Designing an antibody Fv against an ArnR1-like protein

A tyrosine on one of the target's helices sits between the two chains of the starting antibody, touched by loops from both. The target is an ArnR1-like winged helix-turn-helix domain-containing protein from unclassified Nitrososphaerota. All structures and binding effects here are computed predictions, not experimental findings.

Target sequence: MNPRSRTDIAAQILQAASESITRTSAMYNAFVSYDQLKEYLTILTENGLLEYDRQLQTYRTTEKGLMFVRAYHDPEKHLVKMPQ

Starting Fv: VH: EVQLQESGPSLVKPSQTLSLTCSVTGDDITRNFWSWIRKFPGNKLEYMGYINFGGDTNYHPSLKSRISITRDTSKNQYYLQLNSVTTEDTATYYCASFPKSVWGAGTTVTVSS VL: DIVLTQSPATLSVTPGDSVSLSCRASQSVERELHWYQQKSHESPRLLIKYVSQSVSGIPSRFSGSGSGTDFTLSINSVETEDFGMYFCQQTFPRQSTFGGGTKLEIK

The two are predicted to dock like this:
């Protein structure tokens, strides 16, 4: 099996966070190291694909993030790339 | 409301396979991750493993050679299979959803000849 | 494996006392530390999540503190309904573990 790309991992996190999730749930779903997860959550949040609720300490995929996930799964579109 | 309910045998003979079902209502098992936990006599809890959103599993290292967690998304159920049981596997088995922290009532399984 | 050591194993108190239960991790679990209560013949009940976050429906007399490896559950003015077992759980990394428990009993 081929290793997951950064875009693959981002899509998995965004799809899991379509209903608000904690960092724990993201960790258990994405199968990356804890340091890598923190990096993904930071990048996705800074790029507006994910939003963080400080009161609940949860992450939720934004409308922009849902569009990213739809494009990722569309066989007729060019492969989307995780922002840096 | 989310509800989880365990089902399966209450008595299993040594060397056999323990098979349990968790029936989930009020939530979709393809979202988040779903766990099996057991409580031994003497009140020790063990996190056995989980199945996640994508159907991937992760198991307690001491159980990895004989545990399997699977699911049937059409029935909204997930399953525990524990092979080659011994009397040391006698415990109350729980299914649970995290982070919502919803637990089934638990089912006591005795391993005895 | 991350070992969680709870102390004391048993805590005998009179209703109205304030108590602290300790959970020590063998290595840092960051803030991935949660507290449960389990009464006889019941499933575990989440009291405190992520070290110190309150949980809906849990009385405010329960609070948590700590970080890294040392964590405390505090019960301010114990009530008769609070007697039972208390467990800590860590969820860092993907190999969650539980502590051995503290039994809170009437003196």
């Amino acid at each position: 099996m081929n290793p997951r790309s950064r875009t693959d991992i981002a899509a998995q996190i965004l799809q899991a966070a379509s209903e608000s999730i904690t960092r724990t749930s993201a960790m258990y779903n994405a199968f990356v190291s804890y340091d890598q997860l923190k990096e993904y959550l930071t990048i996705l949040t800074e790029n507006g694909l994910l939003e963080y609720d400080r009161q609940l300490q949860t992450y939720r995929t934004t409308e922009k993030g849902l569009m990213f996930v739809r494009a990722y799964h569309d066989p007729e579109k060019h492969l989307v790339k995780m922002p840096q | 409301e989310v509800q989880l309910q365990e089902s399966g045998p209450s008595l299993v003979k040594p060397s056999q396979t323990l098979s349990l079902t968790c029936s989930v209502t009020g939530d979709d098992i393809t979202r988040n991750f779903w766990s099996w936990i057991r409580k031994f006599p003497g009140n020790k809890l063990e996190y056995m493993g989980y199945i996640n959103f994508g159907g991937d599993t992760n198991y307690h290292p001491s159980l990895k050679s004989r545990i399997s967690i699977t699911r049937d998304t059409s029935k909204n159920q997930y399953y525990l299979q524990l092979n080659s049981v011994t009397t040391e596997d006698t415990a109350t088995y729980y299914c649970a959803s995290f982070p919502k922290s919803v637990w089934g009532a638990g089912t006591t399984v005795t391993v005895s000849s | 494996d991350i070992v969680l050591t709870q102390s004391p194993a048993t805590l005998s108190v009179t209703p109205g006392d304030s108590v602290s239960l300790s959970c020590r991790a063998s290595q840092s679990v960051e803030r991935e530390l949660h507290w449960y209560q389990q009464k006889s013949h019941e499933s575990p009940r989440l009291l405190i999540k992520y070290v110190s976050q309150s949980v809906s429906g849990i009385p405010s007399r329960f609070s948590g503190s700590g970080s890294g490896t040392d964590f405390t559950l505090s019960i301010n003015s114990v009530e008769t309904e609070d007697f039972g077992m208390y467990f800590c759980q860590q969820t860092f990394p993907r190999q969650s573990t539980f502590g051995g428990g503290t039994k809170l009993e009437i003196k």

Numbering is sequential along each chain rather than by an antibody scheme. Binder residues are marked VH or VL, and unmarked residues, such as that central Tyr28, are the target's. Each trial is compared with the parent sequence, the best design so far.

How does VH F33S/VL R94Y change predicted binding? It erodes it. In the parent, VH Phe33 lies against Ser25 and Tyr28, while VL Arg94 touches Met27, Tyr28 and Phe31 and hydrogen-bonds to the Val32 backbone. Serine removes a ring, and tyrosine replaces a flexible chain with a rigid one. The variant has no reliable pose, and either mutation could be responsible.

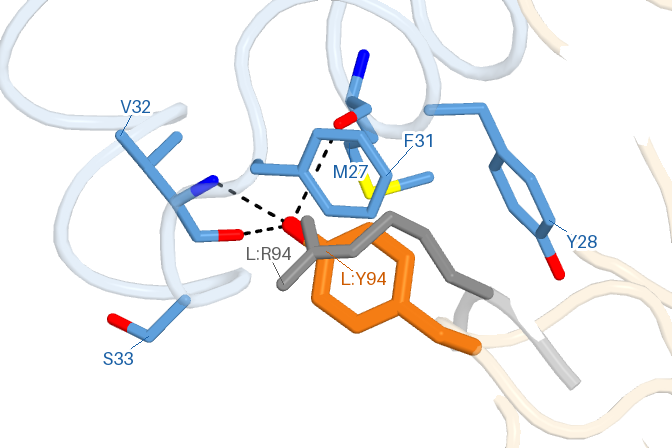
VL R94Y near Met27, Tyr28, Phe31 and Val32, with the old side chain gray, the new one orange and target residues blue. Throughout, dashed lines are the polar contacts of just the one model drawn; the text goes by what most predictions agree on, which may be fewer bonds.

Is VH Y50R/VL S96D positive, negative or null for predicted affinity? Negative, most likely. VH Tyr50, in CDR-H2, rests on Tyr28 and hydrogen-bonds to its backbone, while VL Ser96, in CDR-L3, only grazes it. The new contacts are uncertain, but two charges may be costly to bury beside an aromatic ring.

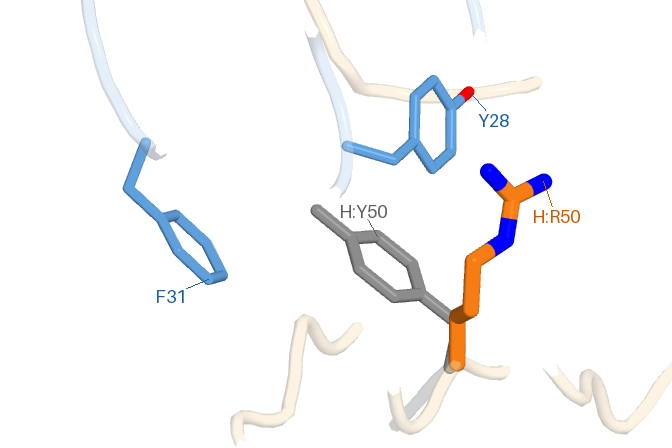
VH Y50R beside Tyr28 and Phe31, overlaid on the parent's pose.

Does VH Y50M/P99A make this a weaker binder? Yes, it is predicted to be weaker. Methionine lacks the ring and hydroxyl that VH Tyr50 offers Tyr28. Alanine may loosen CDR-H3, where VH Pro99 meets Thr22. Without a dependable pose, both explanations remain guesses.

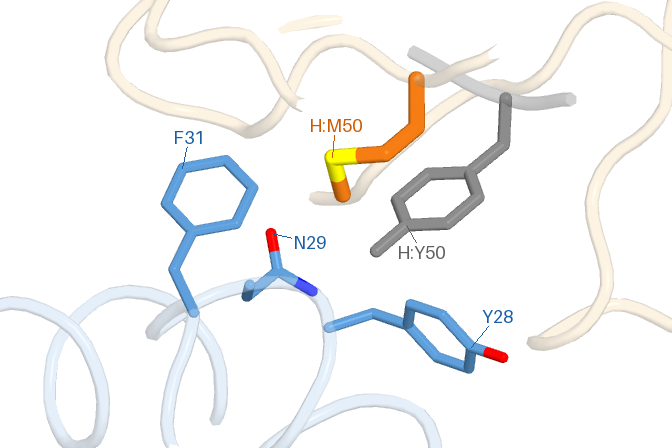
VH Y50M with Tyr28, Asn29 and Phe31.

Might VH D56Y/VL E32S bind more poorly? Yes, poorer binding is expected. VH Asp56, in CDR-H2, touches Phe31, and VL Glu32, in CDR-L1, hydrogen-bonds to Thr24. The variant cannot be placed with confidence. Serine may be too short to reach Thr24, or tyrosine too bulky beside Phe31.

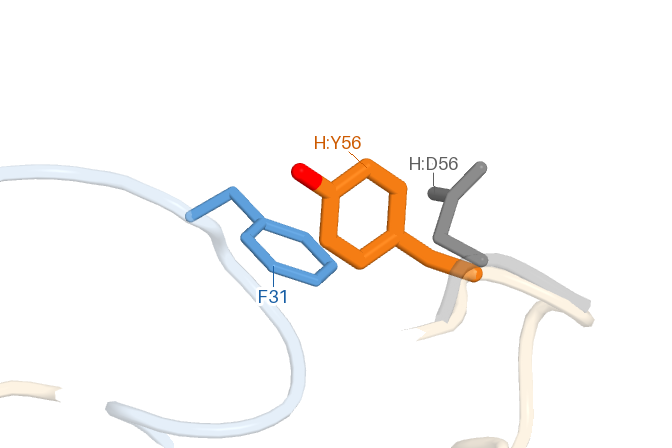
VH D56Y beside Phe31, overlaid on the parent's pose.

What does VL Y50R do to modelled affinity? It lowers it. VL Tyr50, in CDR-L2, lies against Thr22 and hydrogen-bonds to both Thr22 and Thr24. Arginine yields no trustworthy pose. Since this mutation comes alone, it suggests that a ring tipped with a hydroxyl suits these threonines better than a long, charged chain.

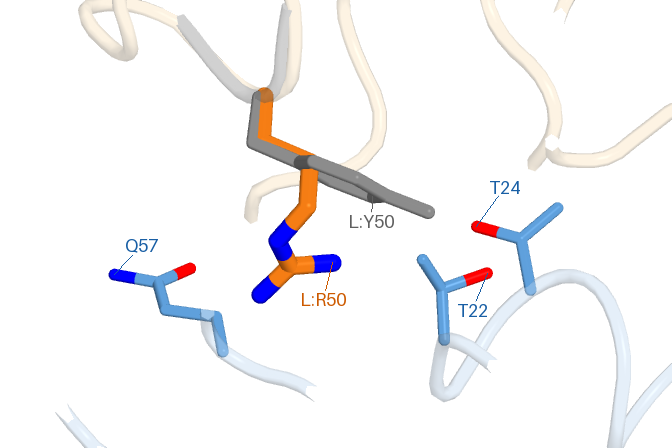
VL Y50R with Thr22, Thr24 and Gln57, overlaid on the parent's pose.

If the binder carried VH D56F/VL S96V, would binding get stronger? No, it is predicted to weaken. The mutations add hydrophobic bulk where VH Asp56 meets Phe31 and VL Ser96 brushes Tyr28. Aromatic neighbours often welcome nonpolar groups, but only where there is room. No clear pose emerges to show whether crowding is the cause.

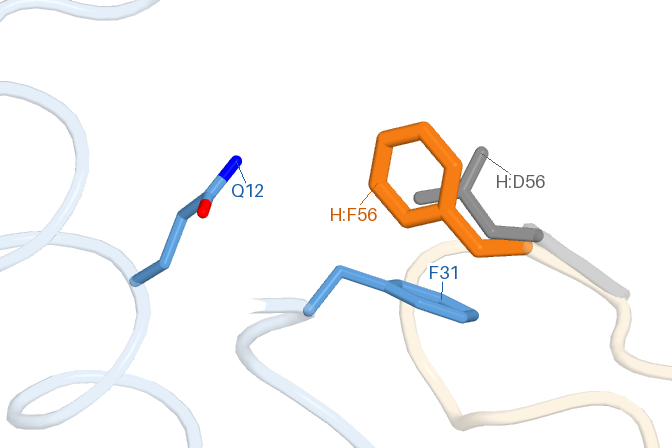
VH D56F near Gln12 and Phe31, overlaid on the parent's pose.

How does VH P99Q/VL E32T change computed binding? It erodes it. Glutamine replaces the rigid VH Pro99 next to Thr22, while threonine lacks the reach and charge that VL Glu32 brings to Thr24. Either could matter, and the variant's own contacts are unresolved.

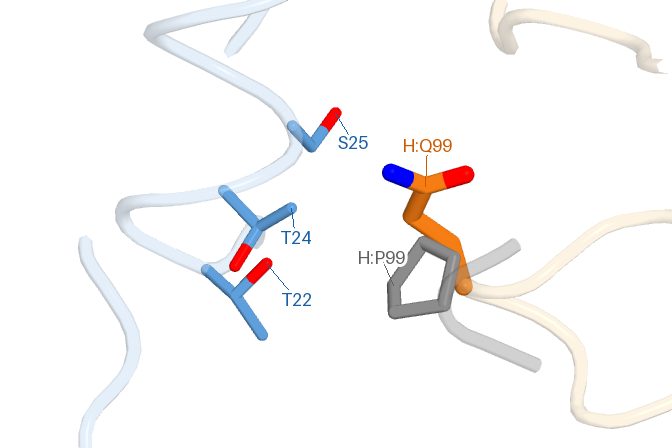
VH P99Q with Thr22, Thr24 and Ser25, overlaid on the parent's pose.

Would you rate VH F33W/VL E32Q positive, negative or null for predicted affinity? Most likely negative. Tryptophan enlarges the ring against Ser25 and Tyr28, and glutamine neutralizes the hydrogen-bond partner of Thr24. Both look conservative, yet the variant has no settled pose, hinting that size at one site or charge at the other matters.

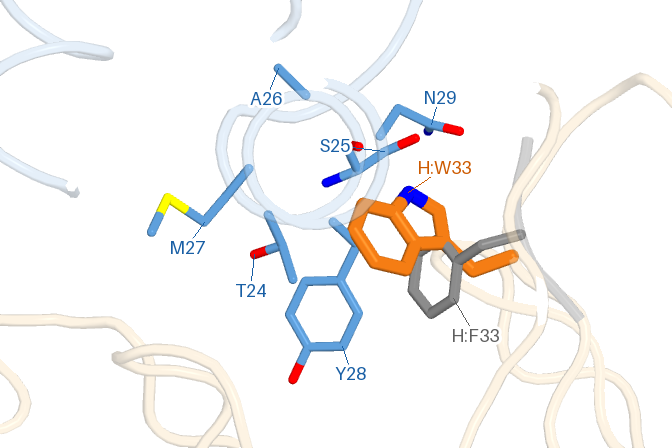
VH F33W beside the stretch from Thr24 to Asn29, overlaid on the parent's pose.

Can you tell whether VH F53Y/VL T91N makes a weaker binder? Yes, the prediction is weaker binding. VH Phe53 leans on Asn29 and VL Thr91 on Thr24, while their backbones hydrogen-bond to Asn29 and Tyr28 respectively. Both replacements are more polar and might disturb that packing, but the modelled complex is too uncertain to say.

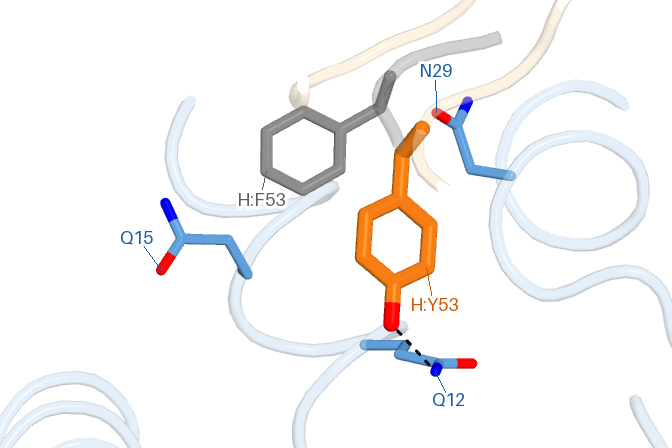
VH F53Y with Gln12, Gln15 and Asn29.

Might VH D56F/VL E30V be expected to bind more poorly? Yes, poorer binding is predicted. VH Asp56 touches Phe31, and VL Glu30, in CDR-L1, touches Tyr34. Trading acids for nonpolar groups beside these rings seems reasonable, so the parent's contacts do not explain the loss, and the variant offers no reliable ones.

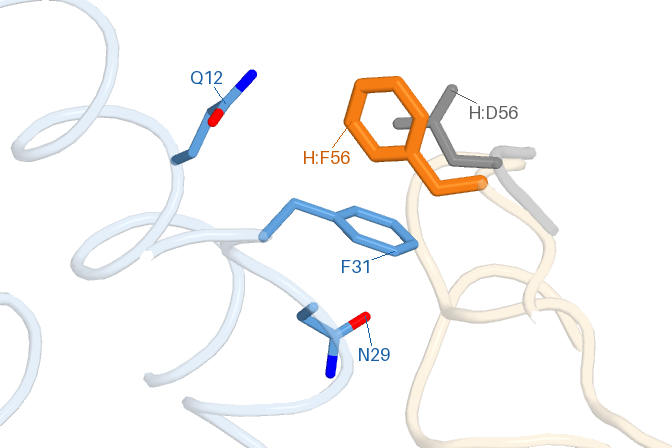
VH D56F with Gln12, Asn29 and Phe31, overlaid on the parent's pose.

What does VL Y50D/T91I do to predicted affinity? It lowers it. Aspartate probably cannot span the distance that VL Tyr50 covers to Thr22 and Thr24, and isoleucine adds bulk where VL Thr91 already meets Thr24. No firm pose confirms either idea. The starting design remains the parent sequence.

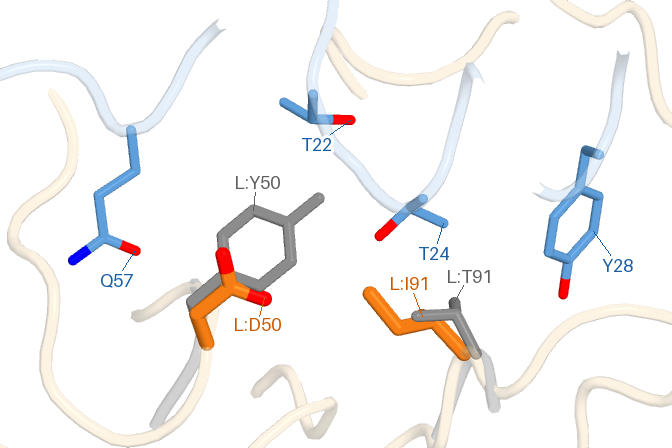
VL Y50D/T91I with Thr22, Thr24, Tyr28 and Gln57, overlaid on the parent's pose.

If the binder carried VH D56L/VL R31N, would binding get stronger? Yes, it is predicted to get far stronger, and both mutations enter the parent sequence. VH Leu56 keeps the contact with Phe31, now through a nonpolar side chain. In CDR-L1, VL Arg31 has no steady target contact, whereas VL Asn31 lightly brushes Arg23. Elsewhere, VH Asn32 gains a hydrogen bond to Asn29, and VL Tyr50 settles against Arg23. Leucine may suit Phe31 better than an acid does, and removing a positive charge may ease repulsion near Arg23. The credit belongs to the pair, since neither is tested alone.

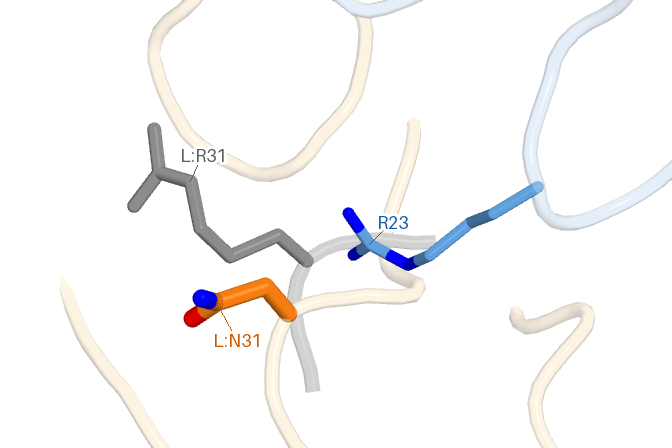
VL R31N beside Arg23.

How does VH F33W/Y50K change modelled binding? It erodes it severely. In the new parent, VH Phe33 contacts Ser25, Tyr28 and Asn29, with a backbone hydrogen bond to Asn29. VH Tyr50 touches Tyr28 and Phe31 and bonds to the Tyr28 backbone. Tryptophan may crowd the helix, and lysine may bury a charge among rings, though the variant's placement is unclear.

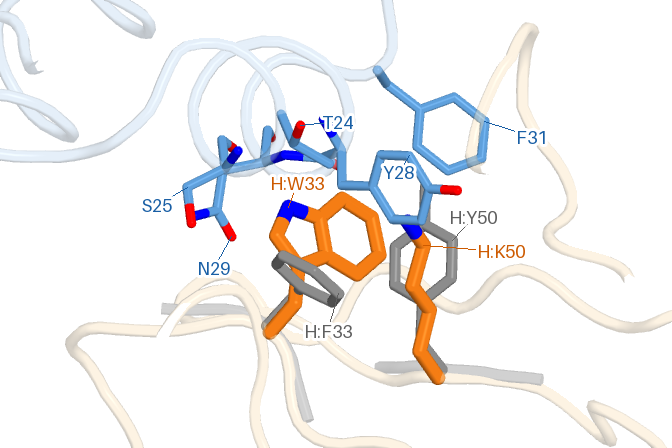
VH F33W/Y50K with Ser25, Tyr28, Asn29 and Phe31, overlaid on the parent's pose.

Is VL E32W/Y50H positive, negative or null for predicted affinity? Strongly negative, most likely. VL Glu32 now forms a salt bridge with Arg23, hydrogen-bonds to Thr24 and touches Tyr34, while VL Tyr50 rests on Arg23 and also bonds to Thr24. Tryptophan cannot supply the salt bridge, and histidine has less reach than tyrosine. That network plausibly fails, but there is no dependable pose to inspect.

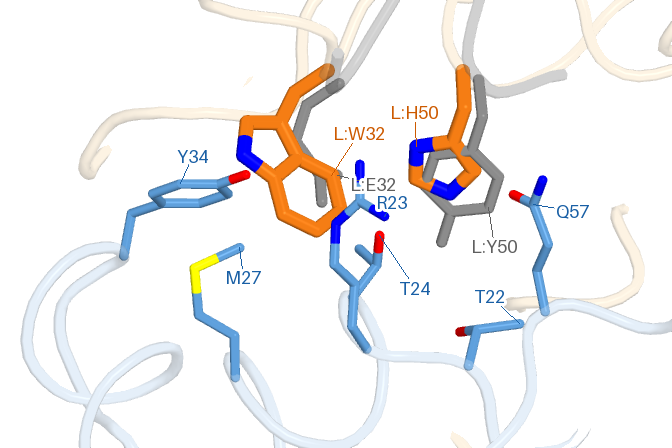
VL E32W/Y50H near Arg23, Thr24 and Tyr34, overlaid on the parent's pose.

Does VH L56F make this a weaker binder? Yes, far weaker by prediction. VH Leu56 sits against Phe31, but phenylalanine loses that contact and merely grazes Met1. VH Phe53 also parts from Gln15, and VL Tyr50 from Arg23. This lone mutation suggests that shape matters here beyond hydrophobicity, consistent with the losses in every earlier pair that put a ring at this position.

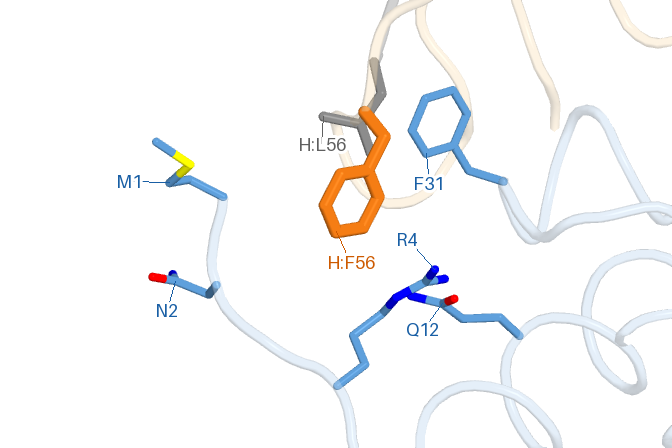
VH L56F with Met1, Asn2, Arg4, Gln12 and Phe31.

Might VH Y50F bind more poorly? Yes, poorer binding is expected. The ring still meets Tyr28 and Phe31, but without the hydroxyl it cannot bond to the Tyr28 backbone. VH Asn52 picks up a bond to that backbone, while VL Glu32 loses contact with Tyr34 and VL Tyr50 with Arg23. The hydroxyl may therefore help seat the whole Fv.

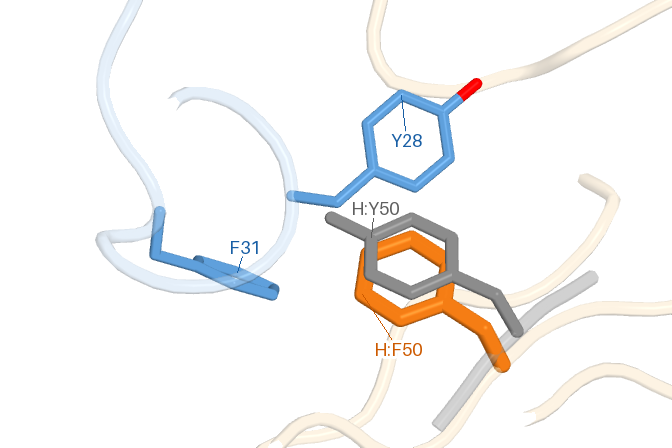
VH Y50F beside Tyr28 and Phe31.

What does VL R94H do to predicted affinity? It raises it, and the mutation joins the parent sequence. In CDR-L3, histidine keeps arginine's contacts with Tyr28 and Phe31 and its hydrogen bond to the Val32 backbone. It gives up Met27, which VL Glu32 and VL Pro93 now touch. VH Asn52 gains a bond to the Tyr28 backbone, while VH Tyr50 and VL Pro93 lose their hydrogen bonds to that residue. A compact polar ring may let its neighbours fit more closely. The larger tyrosine is tried only alongside VH F33S, so its own effect is unknown.

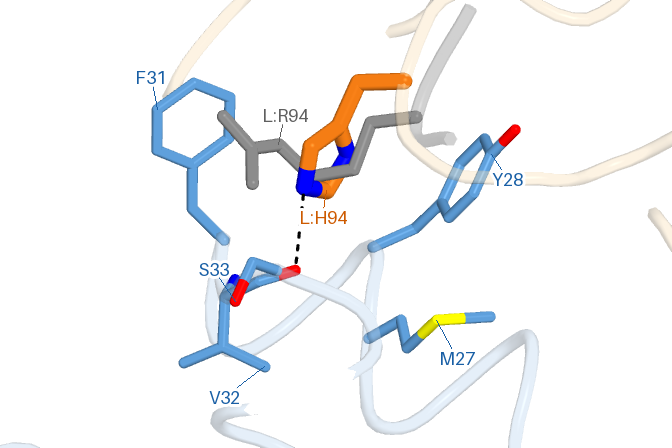
VL R94H with Met27, Tyr28, Phe31, Val32 and Ser33.

The best design overall carries VH D56L and VL R31N/R94H, and is predicted to bind far better than the start, with a confidently modelled interface.

Final Fv: VH: EVQLQESGPSLVKPSQTLSLTCSVTGDDITRNFWSWIRKFPGNKLEYMGYINFGGLTNYHPSLKSRISITRDTSKNQYYLQLNSVTTEDTATYYCASFPKSVWGAGTTVTVSS VL: DIVLTQSPATLSVTPGDSVSLSCRASQSVENELHWYQQKSHESPRLLIKYVSQSVSGIPSRFSGSGSGTDFTLSINSVETEDFGMYFCQQTFPHQSTFGGGTKLEIK

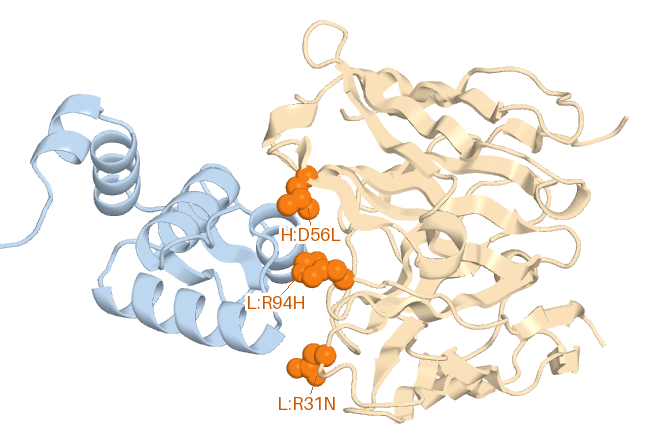
The final complex, with the target pale blue, the binder pale orange and side chains that differ from the start as orange spheres.

Against this target, the predictions favor surrounding Tyr28 with the rings of VH Phe33, VH Tyr50 and VL His94, the last also bonding to the Val32 backbone. Tyrosine is preferred to phenylalanine at VH position 50, although its hydrogen bond is absent from the final model and may not be the whole reason. Nearby, Asn29 takes hydrogen bonds from VH Asn32, VH Asn52 and the backbones of VH Phe33 and VH Phe53. Beside Phe31, the favored partner is the medium-sized, aliphatic VH Leu56.

Around Arg23 and Thr24, the predictions favor keeping the long acid VL Glu32 and the hydroxyl-bearing ring of VL Tyr50, possibly helped by a neutral residue at VL position 31. The clearest things to avoid are phenylalanine at VH positions 50 and 56 and arginine at VL position 50. On the less direct evidence of paired mutations, the predictions also disfavor resizing VH Phe33, placing a positive charge at VH position 50, and replacing VH Pro99, VL Glu32 or VL Thr91.